The binder, an antibody Fv, covers a patch of acetolactate synthase from a Planctomycetota bacterium where a helix lies beside an exposed strand edge and the neighboring sheet. All structures and binding effects described here are computed, not measured.

Target: MTMMHTITVVLDAQAATIQRLLGVVRRRGFELMRLDVSRTCSDGLFQARLRVRGSRRAETLIRQIANIVEVQQVALIQAASIRAA

Starting binder: VH: QVQLVQSGGEVKKPGASVKVSCKASGYTSTHIYLSWVRQAPGQGLEWMGWINPQNGRTNYEQKFQGRVTMTTDTSTGTAYMELRSLTSDDTAVYYCARDYNPDPYIYNPNALGVWGQGTTVTVSS VL: DIQLTQSPDSLAVSLGERATINCKSSQSLFNSNIQKNLLAWYQQKPGQPPKLLIYWASNRASGVPDRFSGSGSGTDFTLTISSLQAEDVAVYYCQQFNFSSSTFGGGTKVDIK

H: and L: mark the binder's heavy and light chains, each numbered sequentially, and unprefixed residues are the target's. Each design is compared with the working design, the best so far, which changes only when something beats it.

## Design 1

Q: Would L:N33Y hurt how this binder sticks to the target?

A: Yes, it's predicted to hurt. In CDR-L1, L:Asn33 hydrogen-bonds to Gln47 and, through its backbone, to Thr8. Tyrosine keeps these bonds and adds packing against both residues, so the contacts don't explain the loss.

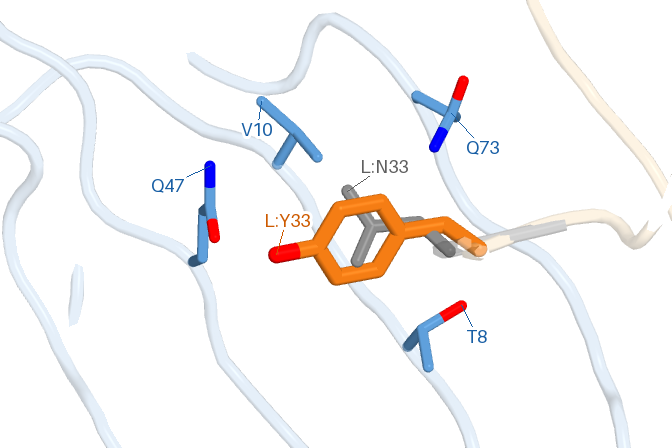
L:N33Y near Thr8, Val10, Gln47 and Gln73, with the old side chain gray, the new one orange and the target blue. Throughout, dashed lines are the polar contacts of just the one model drawn; the text goes by what most predictions agree on, which may be fewer bonds.

## Design 2

Q: Does H:Y33R + H:P104L + H:I106Y strengthen the binder's hold?

A: No, predicted binding gets much weaker. H:Tyr33 grazes Val71 and Gln72, while in CDR-H3, H:Pro104 rests on Glu59 and H:Ile106 on Ala75. The variant has no reliable pose. Losing proline's rigidity or crowding Ala75 might be responsible.

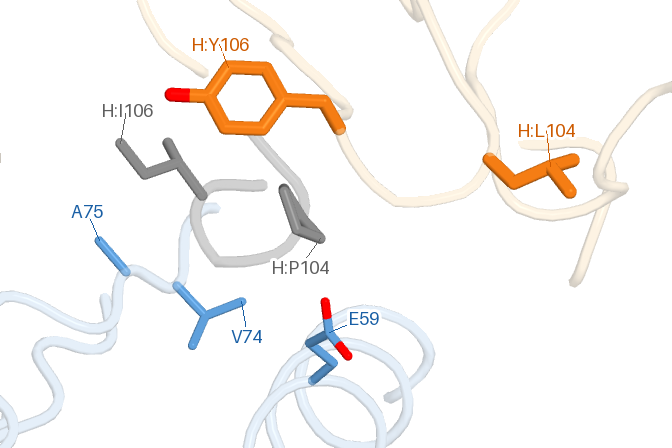
H:I106Y and H:P104L laid onto the earlier pose, near Glu59, Val74 and Ala75.

## Design 3

Q: Say we engineer in H:Y105H + H:Y107S + L:F99R. Gain, loss, or no real change?

A: A predicted loss. The tyrosines lie against the helix while their backbones pair with Leu76 and Val74 on the strand edge, and L:Phe99 covers Val10 and Gln72. The more polar replacements yield no trustworthy pose, perhaps because they offer less hydrophobic surface.

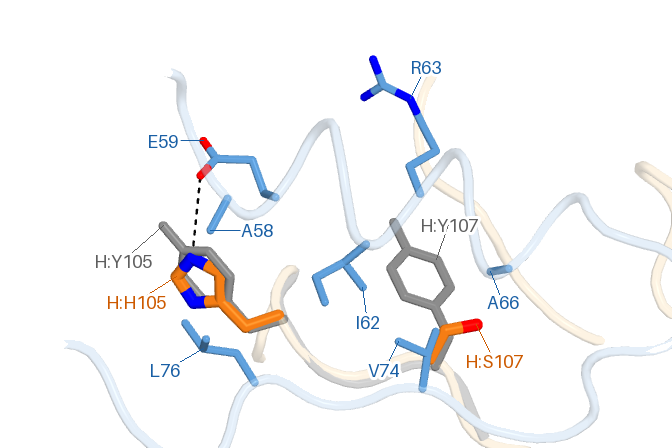
H:Y105H and H:Y107S among Ala58, Glu59, Ile62, Arg63, Ala66, Val74 and Leu76.

## Design 4

Q: Would H:R57H + H:P104L + L:I34L hurt binding?

A: Yes, the predicted harm is large. H:Arg57 in CDR-H2 forms a salt bridge with Asp12, H:Pro104 touches Glu59, and L:Ile34 sits against Gln73 and Ala75. Shorter, mostly neutral histidine is unlikely to keep the bridge, but the variant cannot be placed confidently and the cause stays open.

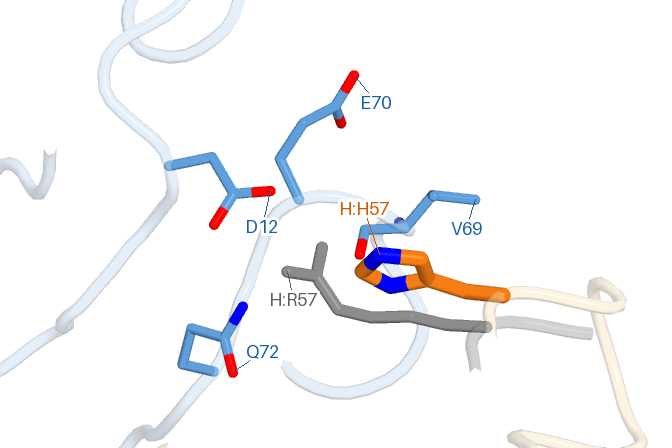
H:R57H near Asp12, Val69, Glu70 and Gln72.

## Design 5

Q: Does L:F99L strengthen the hold?

A: Yes, it's expected to. Leucine keeps this CDR-L3 position against Val10 and Gln72 and also touches Gln73. A smaller, flexible hydrophobic side chain may fit the sheet better than a flat ring. This becomes the working design.

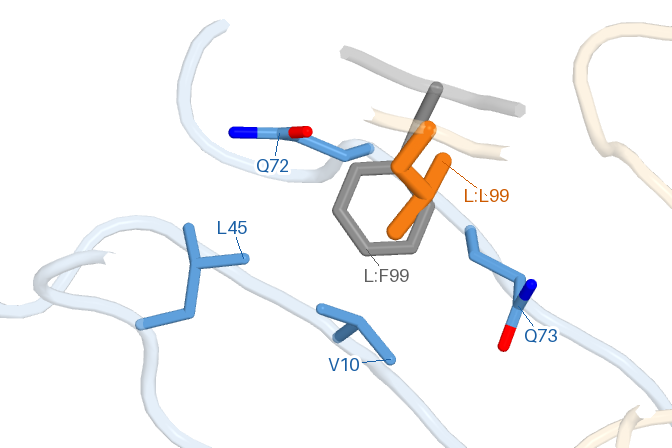
L:F99L beside Val10, Leu45, Gln72 and Gln73.

## Design 6

Q: With H:Q54K + L:F97N, is there gain, loss, or no real change?

A: A large predicted gain. H:Gln54 in CDR-H2 has no lasting contact, whereas lysine hydrogen-bonds to the backbone of Ala66. Positive charge generally suits the exposed carbonyls at a helix's end. H:Asn55 also gains a bond to the Val69 backbone. Neither L:Phe97 nor L:Asn97 steadily touches the target, but an indirect effect is possible. Both substitutions are carried forward.

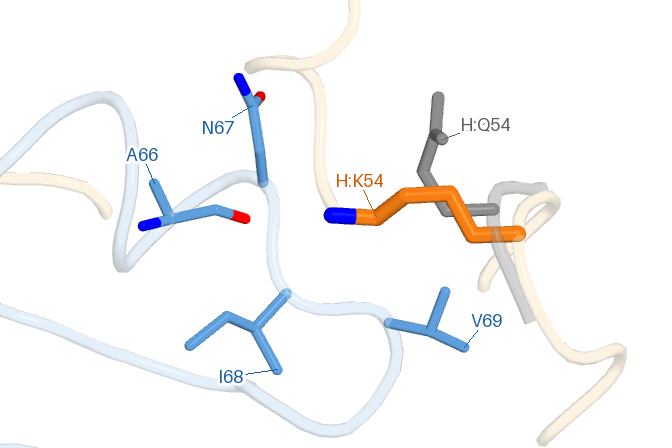
H:Q54K near Ala66, Asn67, Ile68 and Val69, with the old binder laid onto the new pose.

## Design 7

Q: Would H:I32V + H:Y107N + L:L99F hurt binding?

A: Yes, badly, by prediction. H:Asn107 keeps the backbone pairing with Val74 but gives up tyrosine's packing on Ile62 and Arg63, probably for lack of reach. H:Val32 loses isoleucine's contact with Gln72. L:Phe99 touches Val10, Gln72 and Gln73 but undoes an earlier improvement, so the blame may be shared.

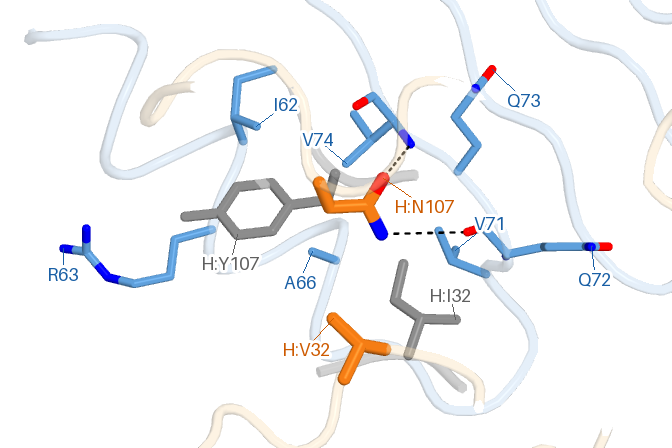
H:Y107N and H:I32V with Ile62, Arg63, Ala66, Gln72 and Val74.

## Design 8

Q: Does H:Y107H + L:N33T strengthen the hold?

A: No, modelled binding falls sharply. Histidine retains Ala66 and Val74, but its smaller ring also lets go of Ile62 and Arg63. L:Thr33 trades asparagine's hydrogen bonds to Gln47 and Gln73 for packing on Thr8, Val10 and Gln73. Either change could matter.

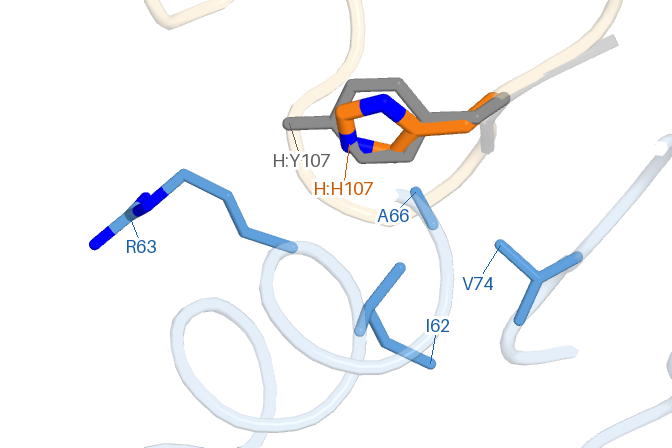
H:Y107H facing Ile62, Arg63, Ala66 and Val74.

## Design 9

Q: Say we introduce H:Y105I + H:N108R + L:S100P. Gain, loss, or no real change?

A: A computed loss. H:Ile105 holds Leu76 but drops tyrosine's contacts with Ala58 and Glu59, possibly because it branches so near the backbone. H:Arg108 bonds to Gln73 as asparagine does, and L:Pro100 brushes Asp43 and Gln72 where serine has no steady partner. The pose also shifts, blurring the cause.

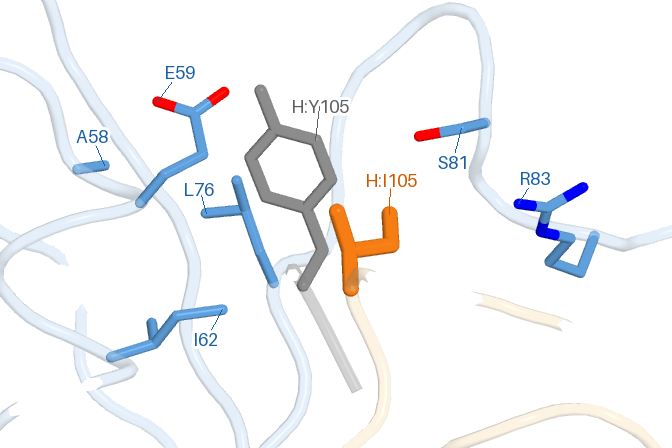
H:Y105I near Ala58, Glu59, Ile62 and Leu76.

## Design 10

Q: Would L:N31D hurt binding?

A: No, likely no real effect. Asparagine and aspartate alike only skim Gln73, so this CDR-L1 position seems to tolerate a negative charge. The working design stands.

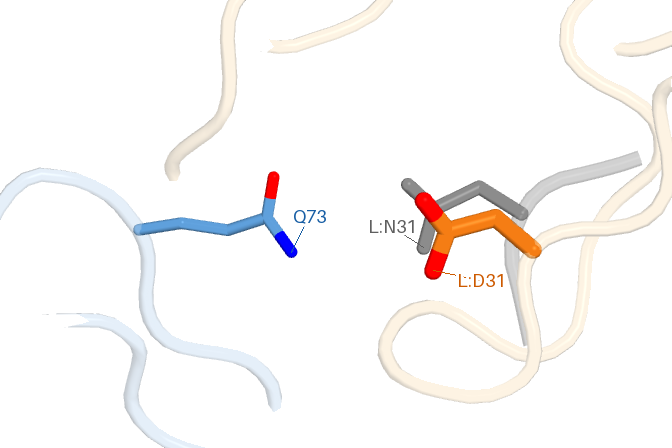
L:N31D beside Gln73.

## Design 11

Q: Does L:N59T strengthen the hold?

A: No, predicted binding stays roughly where it is. Neither side chain at this CDR-L2 position makes lasting contact with the target.

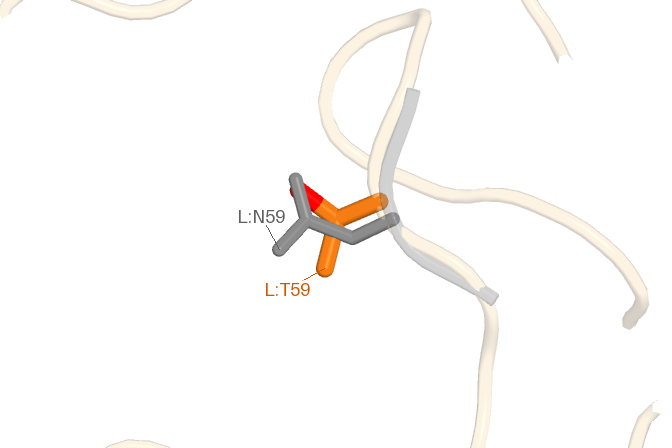
L:N59T, with no target residue close enough to draw.

## Design 12

Q: What about H:Y33N + H:Y105Q + H:N108D: gain, loss, or no real change?

A: A heavy predicted loss. In the working design, H:Tyr33 bonds to Gln72, H:Tyr105 spans Ala58, Glu59 and Leu76, and H:Asn108 bonds to Gln73. No dependable pose emerges for the variant. Replacing the rings with polar amides may remove too much packing.

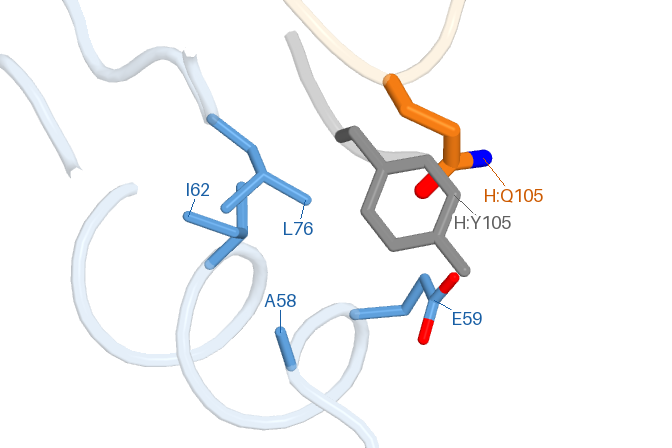
H:Y105Q near Ala58, Glu59, Ile62 and Leu76.

## Design 13

Q: Would H:I32D + H:K54H + H:I106V hurt binding?

A: Yes, it's expected to hurt greatly. H:Asp32 loses the packing on Gln72, and H:His54 rests on Val69 without lysine's bond to Ala66. H:Val106 still touches Ala75. The result is consistent with lysine mattering, without isolating it.

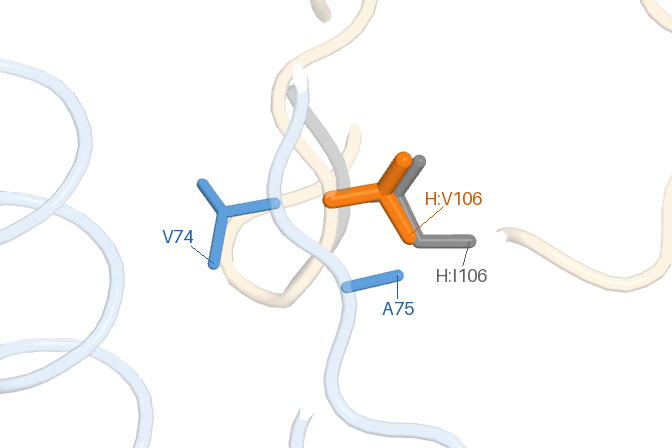
H:I106V beside Val74 and Ala75.

## Design 14

Q: Does H:Y107L strengthen the hold?

A: No, predicted binding gets far weaker. Tyrosine lies across Ile62, Arg63, Ala66 and Val74, and with leucine no convincing pose remains. This lone substitution suggests that hydrophobicity is not enough and the site needs a long, broad ring.

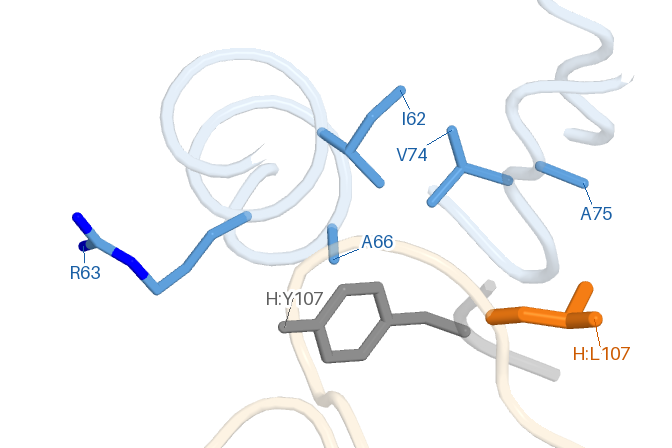
H:Y107L laid onto the earlier pose, near Ile62, Arg63, Ala66 and Val74.

## Design 15

Q: Say we make H:Y105W + H:Y107R. Gain, loss, or no real change?

A: A large modelled loss. Both tyrosines that join the helix to the strand edge are gone, and the pose is uncertain. Tryptophan may be too bulky beside Ala58 and Leu76, or arginine may be repelled by Arg63.

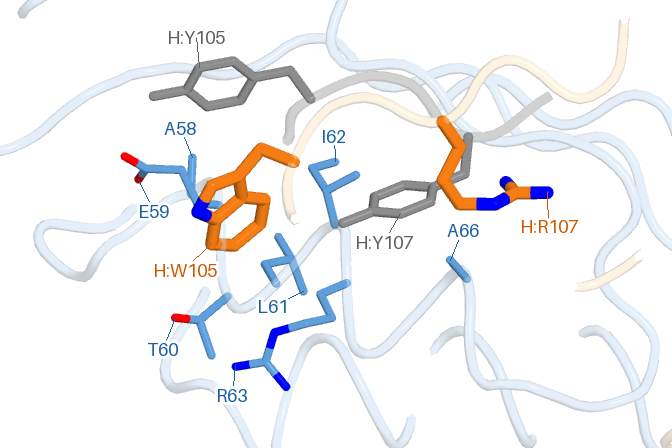
H:Y105W and H:Y107R laid onto the earlier pose, along the helix from Ala58 to Ala66.

## Design 16

Q: Would H:S29N + H:R57Q hurt binding?

A: No, little change is predicted. H:Ser29 and H:Asn29 both lack steady contacts. H:Gln57 gives up the salt bridge and only grazes Asp12 and Gln14. The bridge may be worth little, or new bonds, such as H:Asn52 to the Val69 backbone, may compensate. Neither substitution is kept.

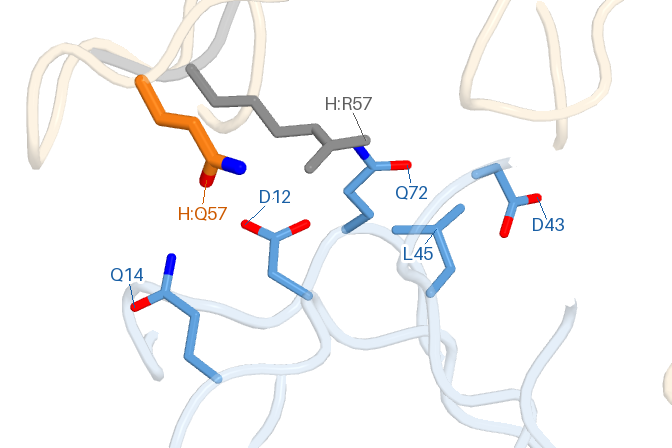
H:R57Q near Asp12, Gln14, Asp43 and Gln72.

## Design 17

Q: Does H:Y105L + H:N108G + L:N31D strengthen the hold?

A: Yes, predicted binding improves. H:Leu105 loses tyrosine's hydrogen bond to Glu59 but keeps the packing on Ala58, Glu59 and Leu76 and the backbone pairing. H:Gly108 gives up asparagine's bond to Gln73, perhaps letting the loop settle, and H:His31 now meets Ala66 and Asn67. L:Asp31 still skims Gln73 and is neutral alone, which points to the heavy-chain pair without separating them. All three are kept.

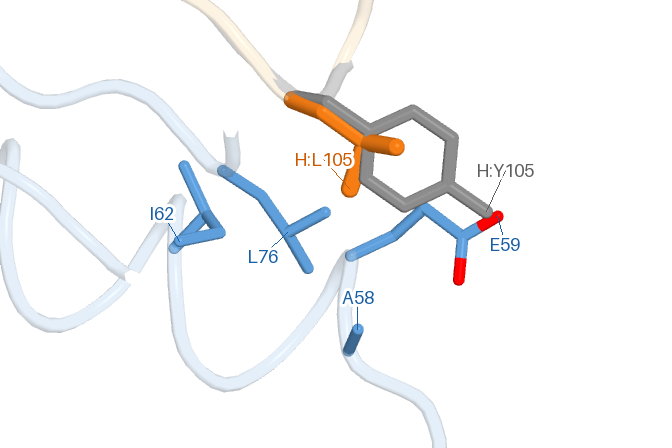
H:Y105L near Ala58, Glu59, Ile62 and Leu76.

## What the target wants

Design 17 is the best overall, with a confidently modelled interface and far stronger predicted binding than the start. It carries H:Q54K + H:Y105L + H:N108G + L:N31D + L:F97N + L:F99L.

Final binder: VH: QVQLVQSGGEVKKPGASVKVSCKASGYTSTHIYLSWVRQAPGQGLEWMGWINPKNGRTNYEQKFQGRVTMTTDTSTGTAYMELRSLTSDDTAVYYCARDYNPDPLIYGPNALGVWGQGTTVTVSS VL: DIQLTQSPDSLAVSLGERATINCKSSQSLFDSNIQKNLLAWYQQKPGQPPKLLIYWASNRASGVPDRFSGSGSGTDFTLTISSLQAEDVAVYYCQQNNLSSSTFGGGTKVDIK

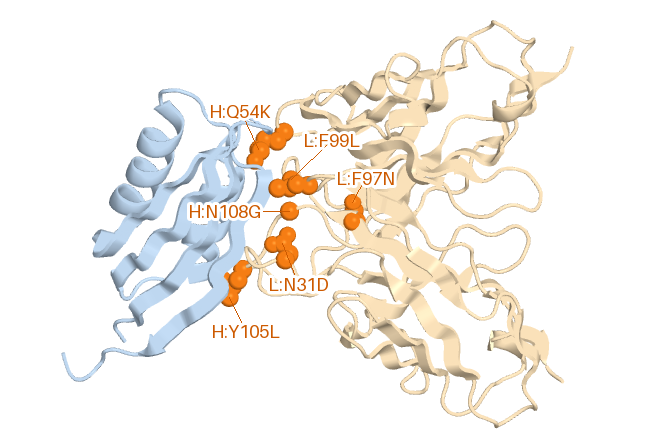
The final complex, target pale blue and binder pale orange, with side chains that differ from the start as orange spheres.

The predictions favor a CDR-H3 whose backbone pairs with Val74 and Leu76 while its side chains cover the helix. H:Tyr107 is the clearest requirement, since every design replacing it fares worse. At position 105, H:Leu105 or H:Tyr105 reaches Ala58, Glu59 and Leu76, whereas histidine, isoleucine, glutamine and tryptophan appear only in losing combinations.

Around that core, the models favor H:Lys54, long and positive, facing the backbone carbonyls at the helix's end, and the modest hydrophobic L:Leu99 over Val10 and Gln72. Small, polar L:Asn33 is preferred to tyrosine beside Thr8 and Gln47. H:Tyr33, H:Pro104 and H:Ile106 are prudent to keep, though none is tested alone, while the Asp12 salt bridge looks dispensable.

Above all, the predictions argue against shrinking H:Tyr107, giving up contact with the helix, or adding bulk just to make more contacts.